# Fitting a nanobody to a RelE/ParE family toxin

A helical glutamate stands out at this site on a type II toxin-antitoxin system RelE/ParE family toxin from Gammaproteobacteria, placing a negative charge beside a broad hydrophobic patch. All structures here are computed, so every effect on binding is a prediction rather than a measurement.

Target sequence: MAFTLSQQAEQDLIDIFITGAKQFGIAQAKRYHLQFKNTFEFLAAHPQAAPLRTEIEPPVRIHPTGSHLVIYQQMVDSSIFIIRICHSHEDWLSKGF

Starting nanobody: EVQLQASGGGFVQPGGSLRLSCAASGSLDDLPAVGWFRQAPGKEREFVSAIVYLVEERSYYADSVKGRFTISRDNSKNTVYLQMNSLRAEDTATYYCAPYQRGKPVKEYDYWGQGTQVTVSS

That glutamate is the target's E10, which meets the binder's V52, R58 and Y60. Numbering is sequential, with no antibody scheme, and all mutations are in the binder. Each candidate is built from and compared with the reference, the best design so far.

## 1. D29R, P32Y and R102P

What happens when D29R and P32Y in CDR1 join R102P in CDR3?

Predicted binding is greatly reduced. Originally, D29 grazes the target's F17 and K30, P32 rests against its I14, F17 and I18, and R102 hydrogen-bonds to its Q7 and Q11. The candidate cannot be placed reliably, and no single mutation can be blamed.

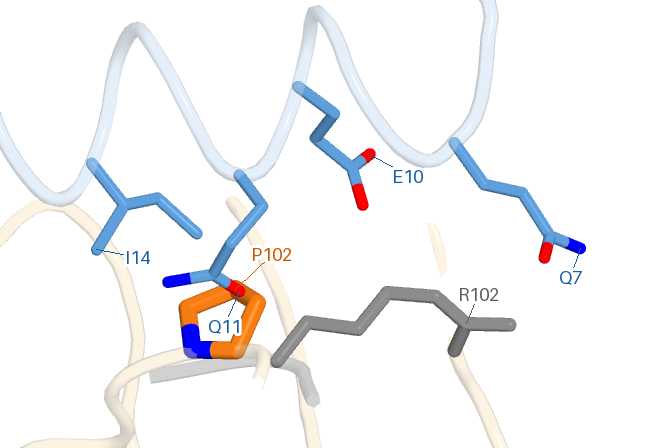
R102P laid onto the earlier pose near target Q7, E10, Q11 and I14, with the old side chain gray, the new one orange and target residues blue. The close-ups each come from a single predicted structure, whose polar contacts are dashed; only those that persist from model to model count as bonds in the text.

## 2. R58I

How does R58I in CDR2 fare alone?

It reduces predicted binding. R58 forms a salt bridge with the target's E10 and a hydrogen bond to its L5 backbone. Isoleucine's side chain can supply neither, which probably explains the loss, although the candidate's pose is uncertain.

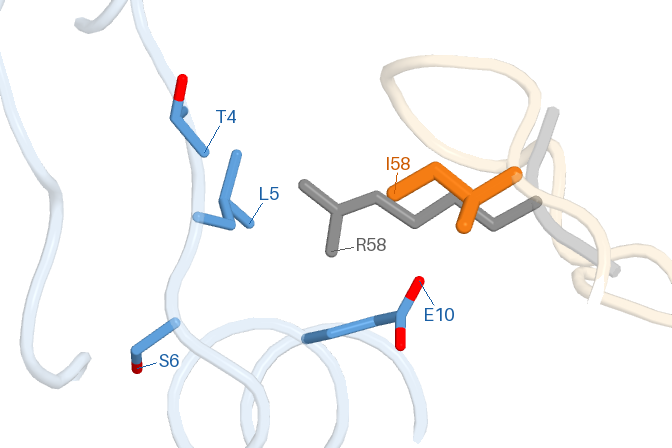
R58I beside target T4, L5, S6 and E10.

## 3. A33T and V55F

What follows from A33T in CDR1 with V55F in CDR2?

Predicted binding is reduced. The binder's A33 has no consistent contact, while V55 nestles among the target's F3, L5 and F40. A phenyl ring may be too bulky there, but no dependable pose emerges, and A33T could also contribute.

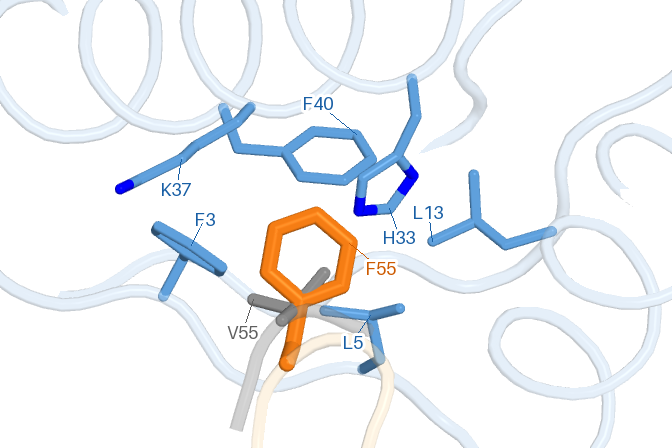
V55F among target F3, L5, L13 and F40.

## 4. L54I, E56I and Q101I

What do L54I and E56I in CDR2 do alongside Q101I in CDR3?

They improve predicted binding, and all three enter the reference. Where E56 only brushes the target's F3, I56 packs against its F3 and L5, plausibly because a hydrocarbon suits this nonpolar strand better than a carboxylate does.

I54 keeps the target's L13, F17 and H33 but loses I14 and a backbone hydrogen bond to H33. I101 touches the target's I18 less than glutamine does. Elsewhere, V55 trades the target's L5 for K37, and R102 loses its backbone bond to target Q11. The gain belongs to the mutations as a set.

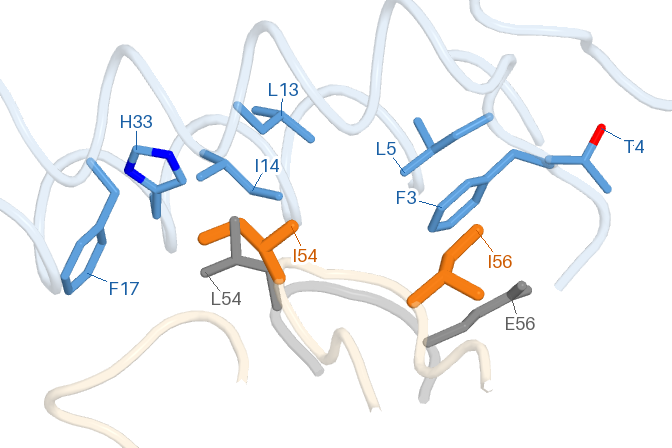
L54I and E56I with target F3, L5, L13, F17 and H33.

## 5. D30T, P32A and I101K

Where do D30T and P32A in CDR1, plus I101K in CDR3, lead?

Predicted binding is sharply reduced. In the reference, D30 lies against the target's I26 and pairs with its K30, P32 covers its I14 and F17, and I101 skims its I18. Losing aspartate's charge and proline's rigidity could unsettle CDR1, but there is no trustworthy pose to confirm this.

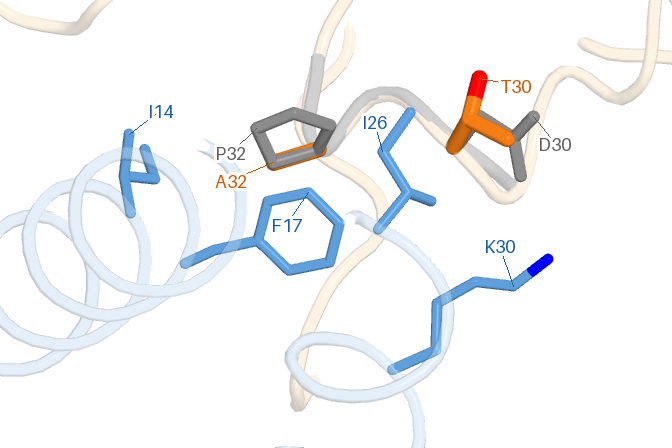
D30T and P32A laid onto the earlier pose near target I14, F17, I26 and K30.

## 6. V55A, I56L and R58Q

How does the design respond to V55A, I56L and R58Q, all in CDR2?

The result is greatly reduced predicted binding. V55 reaches the target's F3, L13, K37 and F40, whereas A55 reaches only L5 and F40. L56 retains target F3 and L5. Q58 merely grazes target E10, without arginine's salt bridge or hydrogen bond.

I54 regains its backbone bond to target H33, while V52 leaves target I14. Thinner packing and the missing charge are both likely causes.

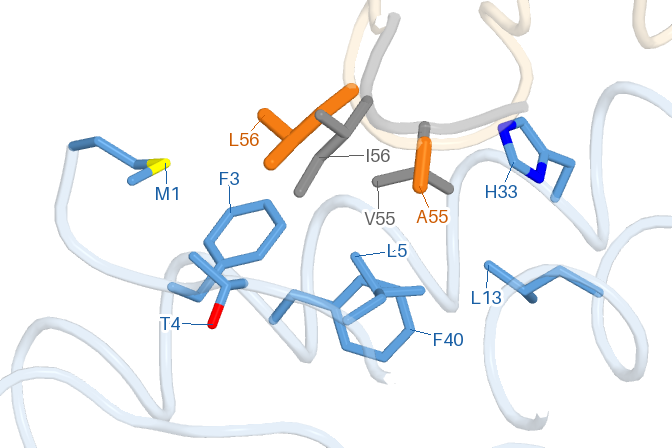
V55A and I56L near target F3, L5, L13 and F40.

## 7. V52W and R58I

What if V52W accompanies R58I in CDR2?

Predicted binding is reduced by a wide margin. The nanobody shifts: position 52 moves from the target's E10 and I14 to its I14, F17 and H33, while I58 lies against E10 and I14 without arginine's polar bonds.

D29 and I54 now reach target K30, and V55 reaches target L34. However, D30 loses target I26 and K30, and P32 loses target I14. The new contacts apparently cannot replace the old ones.

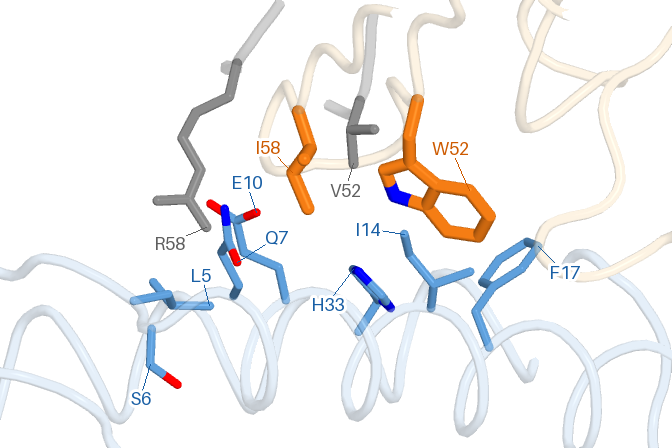
V52W and R58I with target E10, I14, F17 and H33.

## 8. P32K

What does P32K in CDR1 do by itself?

It greatly reduces predicted binding. Proline's compact ring sits on the target's I14 and F17 and restricts the loop's backbone. Lysine gives no reliable pose, and its long, charged chain probably suits neither role.

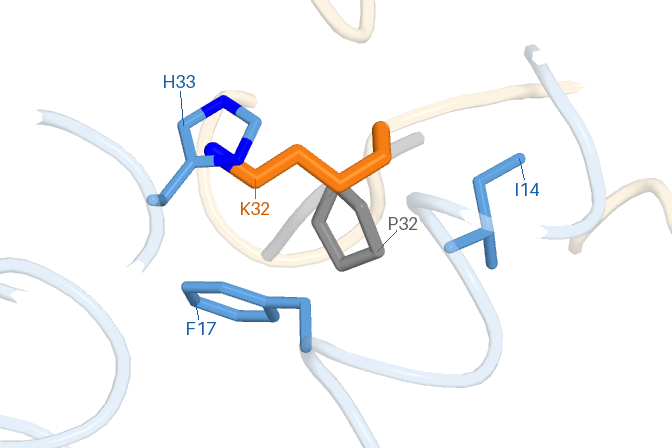
P32K near target I14, F17 and H33.

## 9. D29P and R102I

How do D29P in CDR1 and R102I in CDR3 perform together?

Predicted binding is strongly reduced. D29 only skims the target's F17 and K30, while R102 packs against and hydrogen-bonds to its Q7. Proline might distort CDR1, and isoleucine cannot make that side-chain bond, but the candidate's placement is too uncertain to tell which matters.

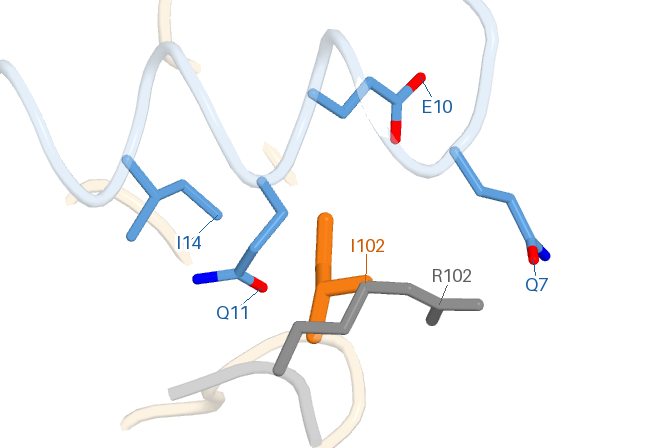
R102I beside target Q7, E10, Q11 and I14.

## 10. D29E and R58V

What comes of pairing D29E in CDR1 with R58V in CDR2?

The pair leaves predicted binding much reduced. D29E preserves the charge at a marginal contact, whereas R58V removes the group that bonds to the target's E10 and L5. No convincing pose emerges, though candidate 2 makes the missing arginine a reasonable suspect.

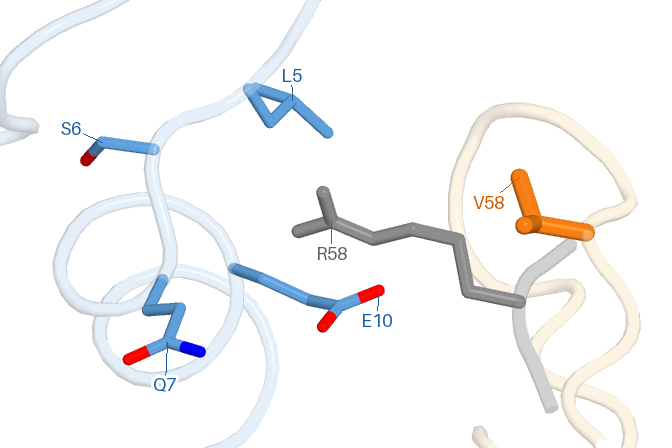
R58V beside target L5, S6, Q7 and E10.

## 11. V55L, I56L and R102H

What is the effect of V55L and I56L in CDR2 with R102H in CDR3?

Predicted binding is reduced. L55 adds the target's L5 to valine's contacts, but L56 loses that residue and keeps only target F3. H102 exchanges arginine's hold on target Q7 for packing and a backbone hydrogen bond at target Q11. These trades do not clearly explain the decline.

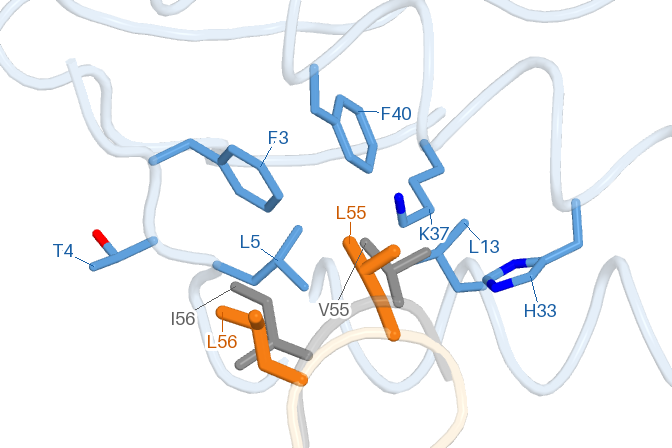
V55L and I56L among target F3, L5, L13, K37 and F40.

## 12. D29S and V55I

How does a candidate with D29S in CDR1 and V55I in CDR2 compare?

Its predicted binding is improved, making it the reference. S29 hydrogen-bonds to the target's K30, which aspartate only brushes. I55 keeps the target's F3, K37 and F40 and reaches F36 in place of L13. Isoleucine extends valine's branched shape by a carbon and may fill this hydrophobic patch better, although either mutation could drive the gain.

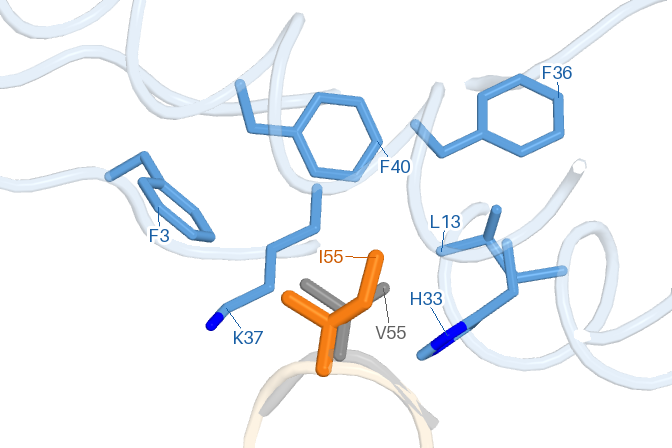
V55I among target F3, L13, F36, K37 and F40.

## 13. D30T and R102K

What results from D30T in CDR1 and R102K in CDR3?

Predicted binding is greatly reduced. T30 still rests on the target's I26 but loses the salt bridge to its K30. In this reference R102 scarcely meets target Q11, and K102 likewise only skims target Q7, E10 and Q11. The lost salt bridge is therefore the likelier cause, though it is not tested alone.

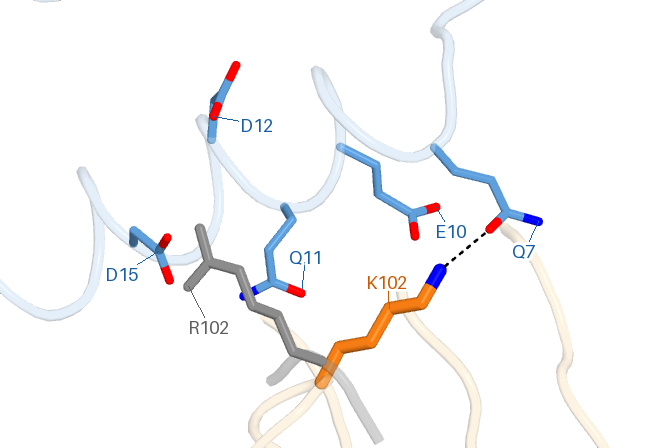
R102K near target Q7, E10, Q11 and D15.

## 14. R102G

What happens when R102G removes a CDR3 side chain?

Predicted binding is improved, and the mutation is carried forward. Glycine itself only grazes the target's Q11 and I14, but its neighbors engage. The backbones of I101 and G103 hydrogen-bond to target Q11, and K104 forms a salt bridge with target D15, although P32 loses target I14. Glycine's small size and flexibility probably let the loop settle against the helix.

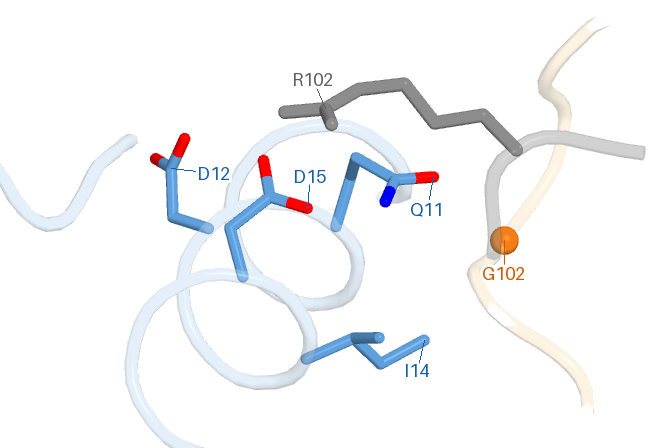
R102G near target Q11, D12, I14 and D15.

## 15. G102P and G103D

How do G102P and G103D in the same loop fare?

They reduce predicted binding. P102 packs more closely than glycine against the target's Q11 and I14, and P32 regains I14. Yet the backbone bonds from binder positions 101 and 103 to target Q11 disappear, as does K104's salt bridge. A stiffer loop, or an added acid near target D15, may disrupt that arrangement.

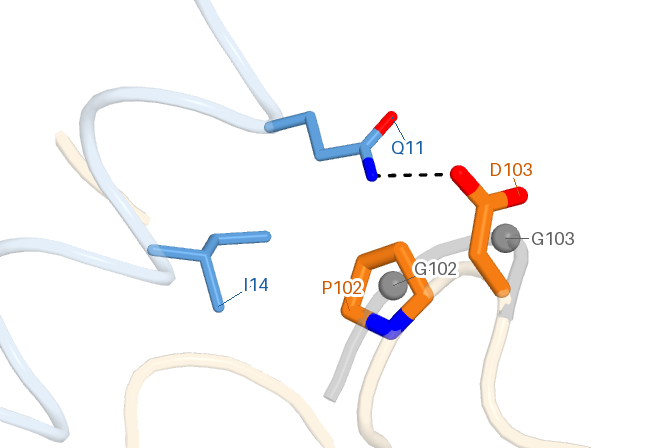
G102P and G103D beside target Q11 and I14.

## 16. K104Y

What does K104Y in CDR3 change?

Predicted binding is reduced. Lysine pairs with the target's D15, whereas neutral tyrosine finds no lasting contact. P32 recovers target I14, but this apparently does not compensate, suggesting that the salt bridge contributes.

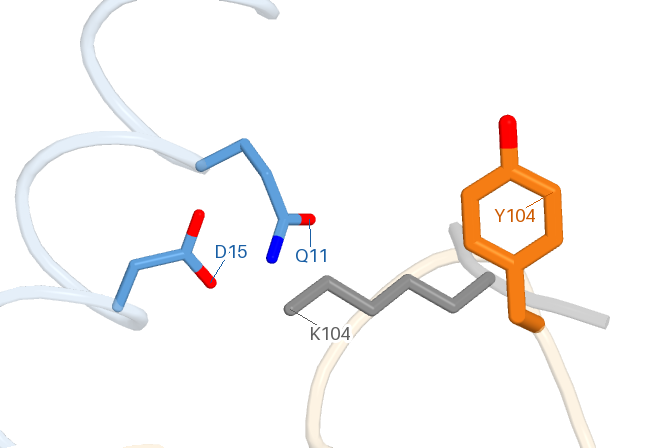
K104Y near target Q11 and D15.

## 17. S29A, D30N and G103R

Where do S29A and D30N in CDR1, with G103R in CDR3, leave the design?

Its predicted binding is reduced. A29 loses the hydrogen bond to the target's K30. N30 keeps target I26 but offers K30 a hydrogen bond instead of a salt bridge.

R103 forms salt bridges with the target's D12 and D15, bonds to its Q8 backbone and packs against Q11, but also approaches its positively charged R84. The loop's backbone bonds to target Q11 and K104's salt bridge vanish, while P32 regains target I14. The losses and possible repulsion seem to outweigh the gains.

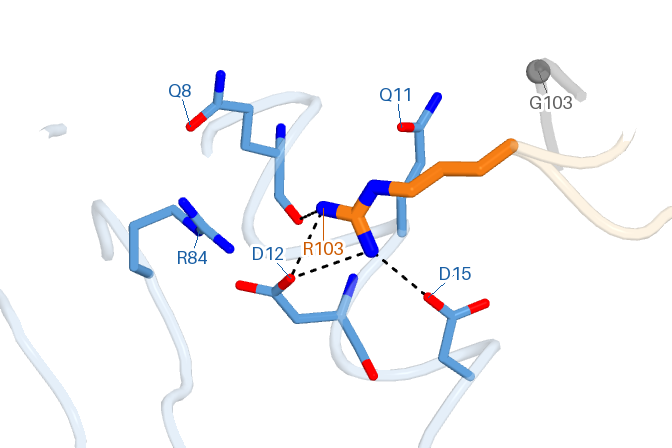
G103R among target Q8, Q11, D12, D15 and R84.

## What this target wants from a binder

Candidate 14 is the best design overall. It carries D29S, L54I, V55I, E56I, Q101I and R102G, has a confidently modeled interface, and shows greatly improved predicted binding over the start.

Final sequence: EVQLQASGGGFVQPGGSLRLSCAASGSLSDLPAVGWFRQAPGKEREFVSAIVYIIIERSYYADSVKGRFTISRDNSKNTVYLQMNSLRAEDTATYYCAPYIGGKPVKEYDYWGQGTQVTVSS

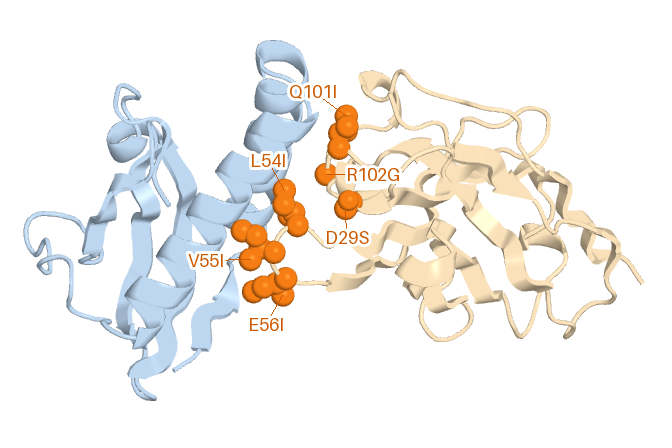
The final complex, with the target pale blue, the binder pale orange and side chains that differ from the start as orange spheres.

The predictions favor medium-sized, branched hydrophobic residues in CDR2. I54 meets the target's L13, F17 and H33, I55 its F3, L13, F36, K37 and F40, and I56 its strand from F3 to L5. Beside them, positively charged R58 engages target E10, accompanied by V52 and framework Y60.

In CDR1, they favor a small hydrogen-bonding residue at 29 and an acid at 30 facing target K30, with proline at 32 against target F17. In CDR3, they favor glycines at 102 and 103, backbone bonds to target Q11, and lysine at 104 opposite target D15.

The single mutations argue against replacing the binder's P32, R58 or K104. The combined ones caution, less directly, against neutralizing D30, putting large aromatics at 52 or 55, shrinking 55, or stiffening CDR3. Added contacts do not improve predicted binding here when they come at the cost of the established salt bridges.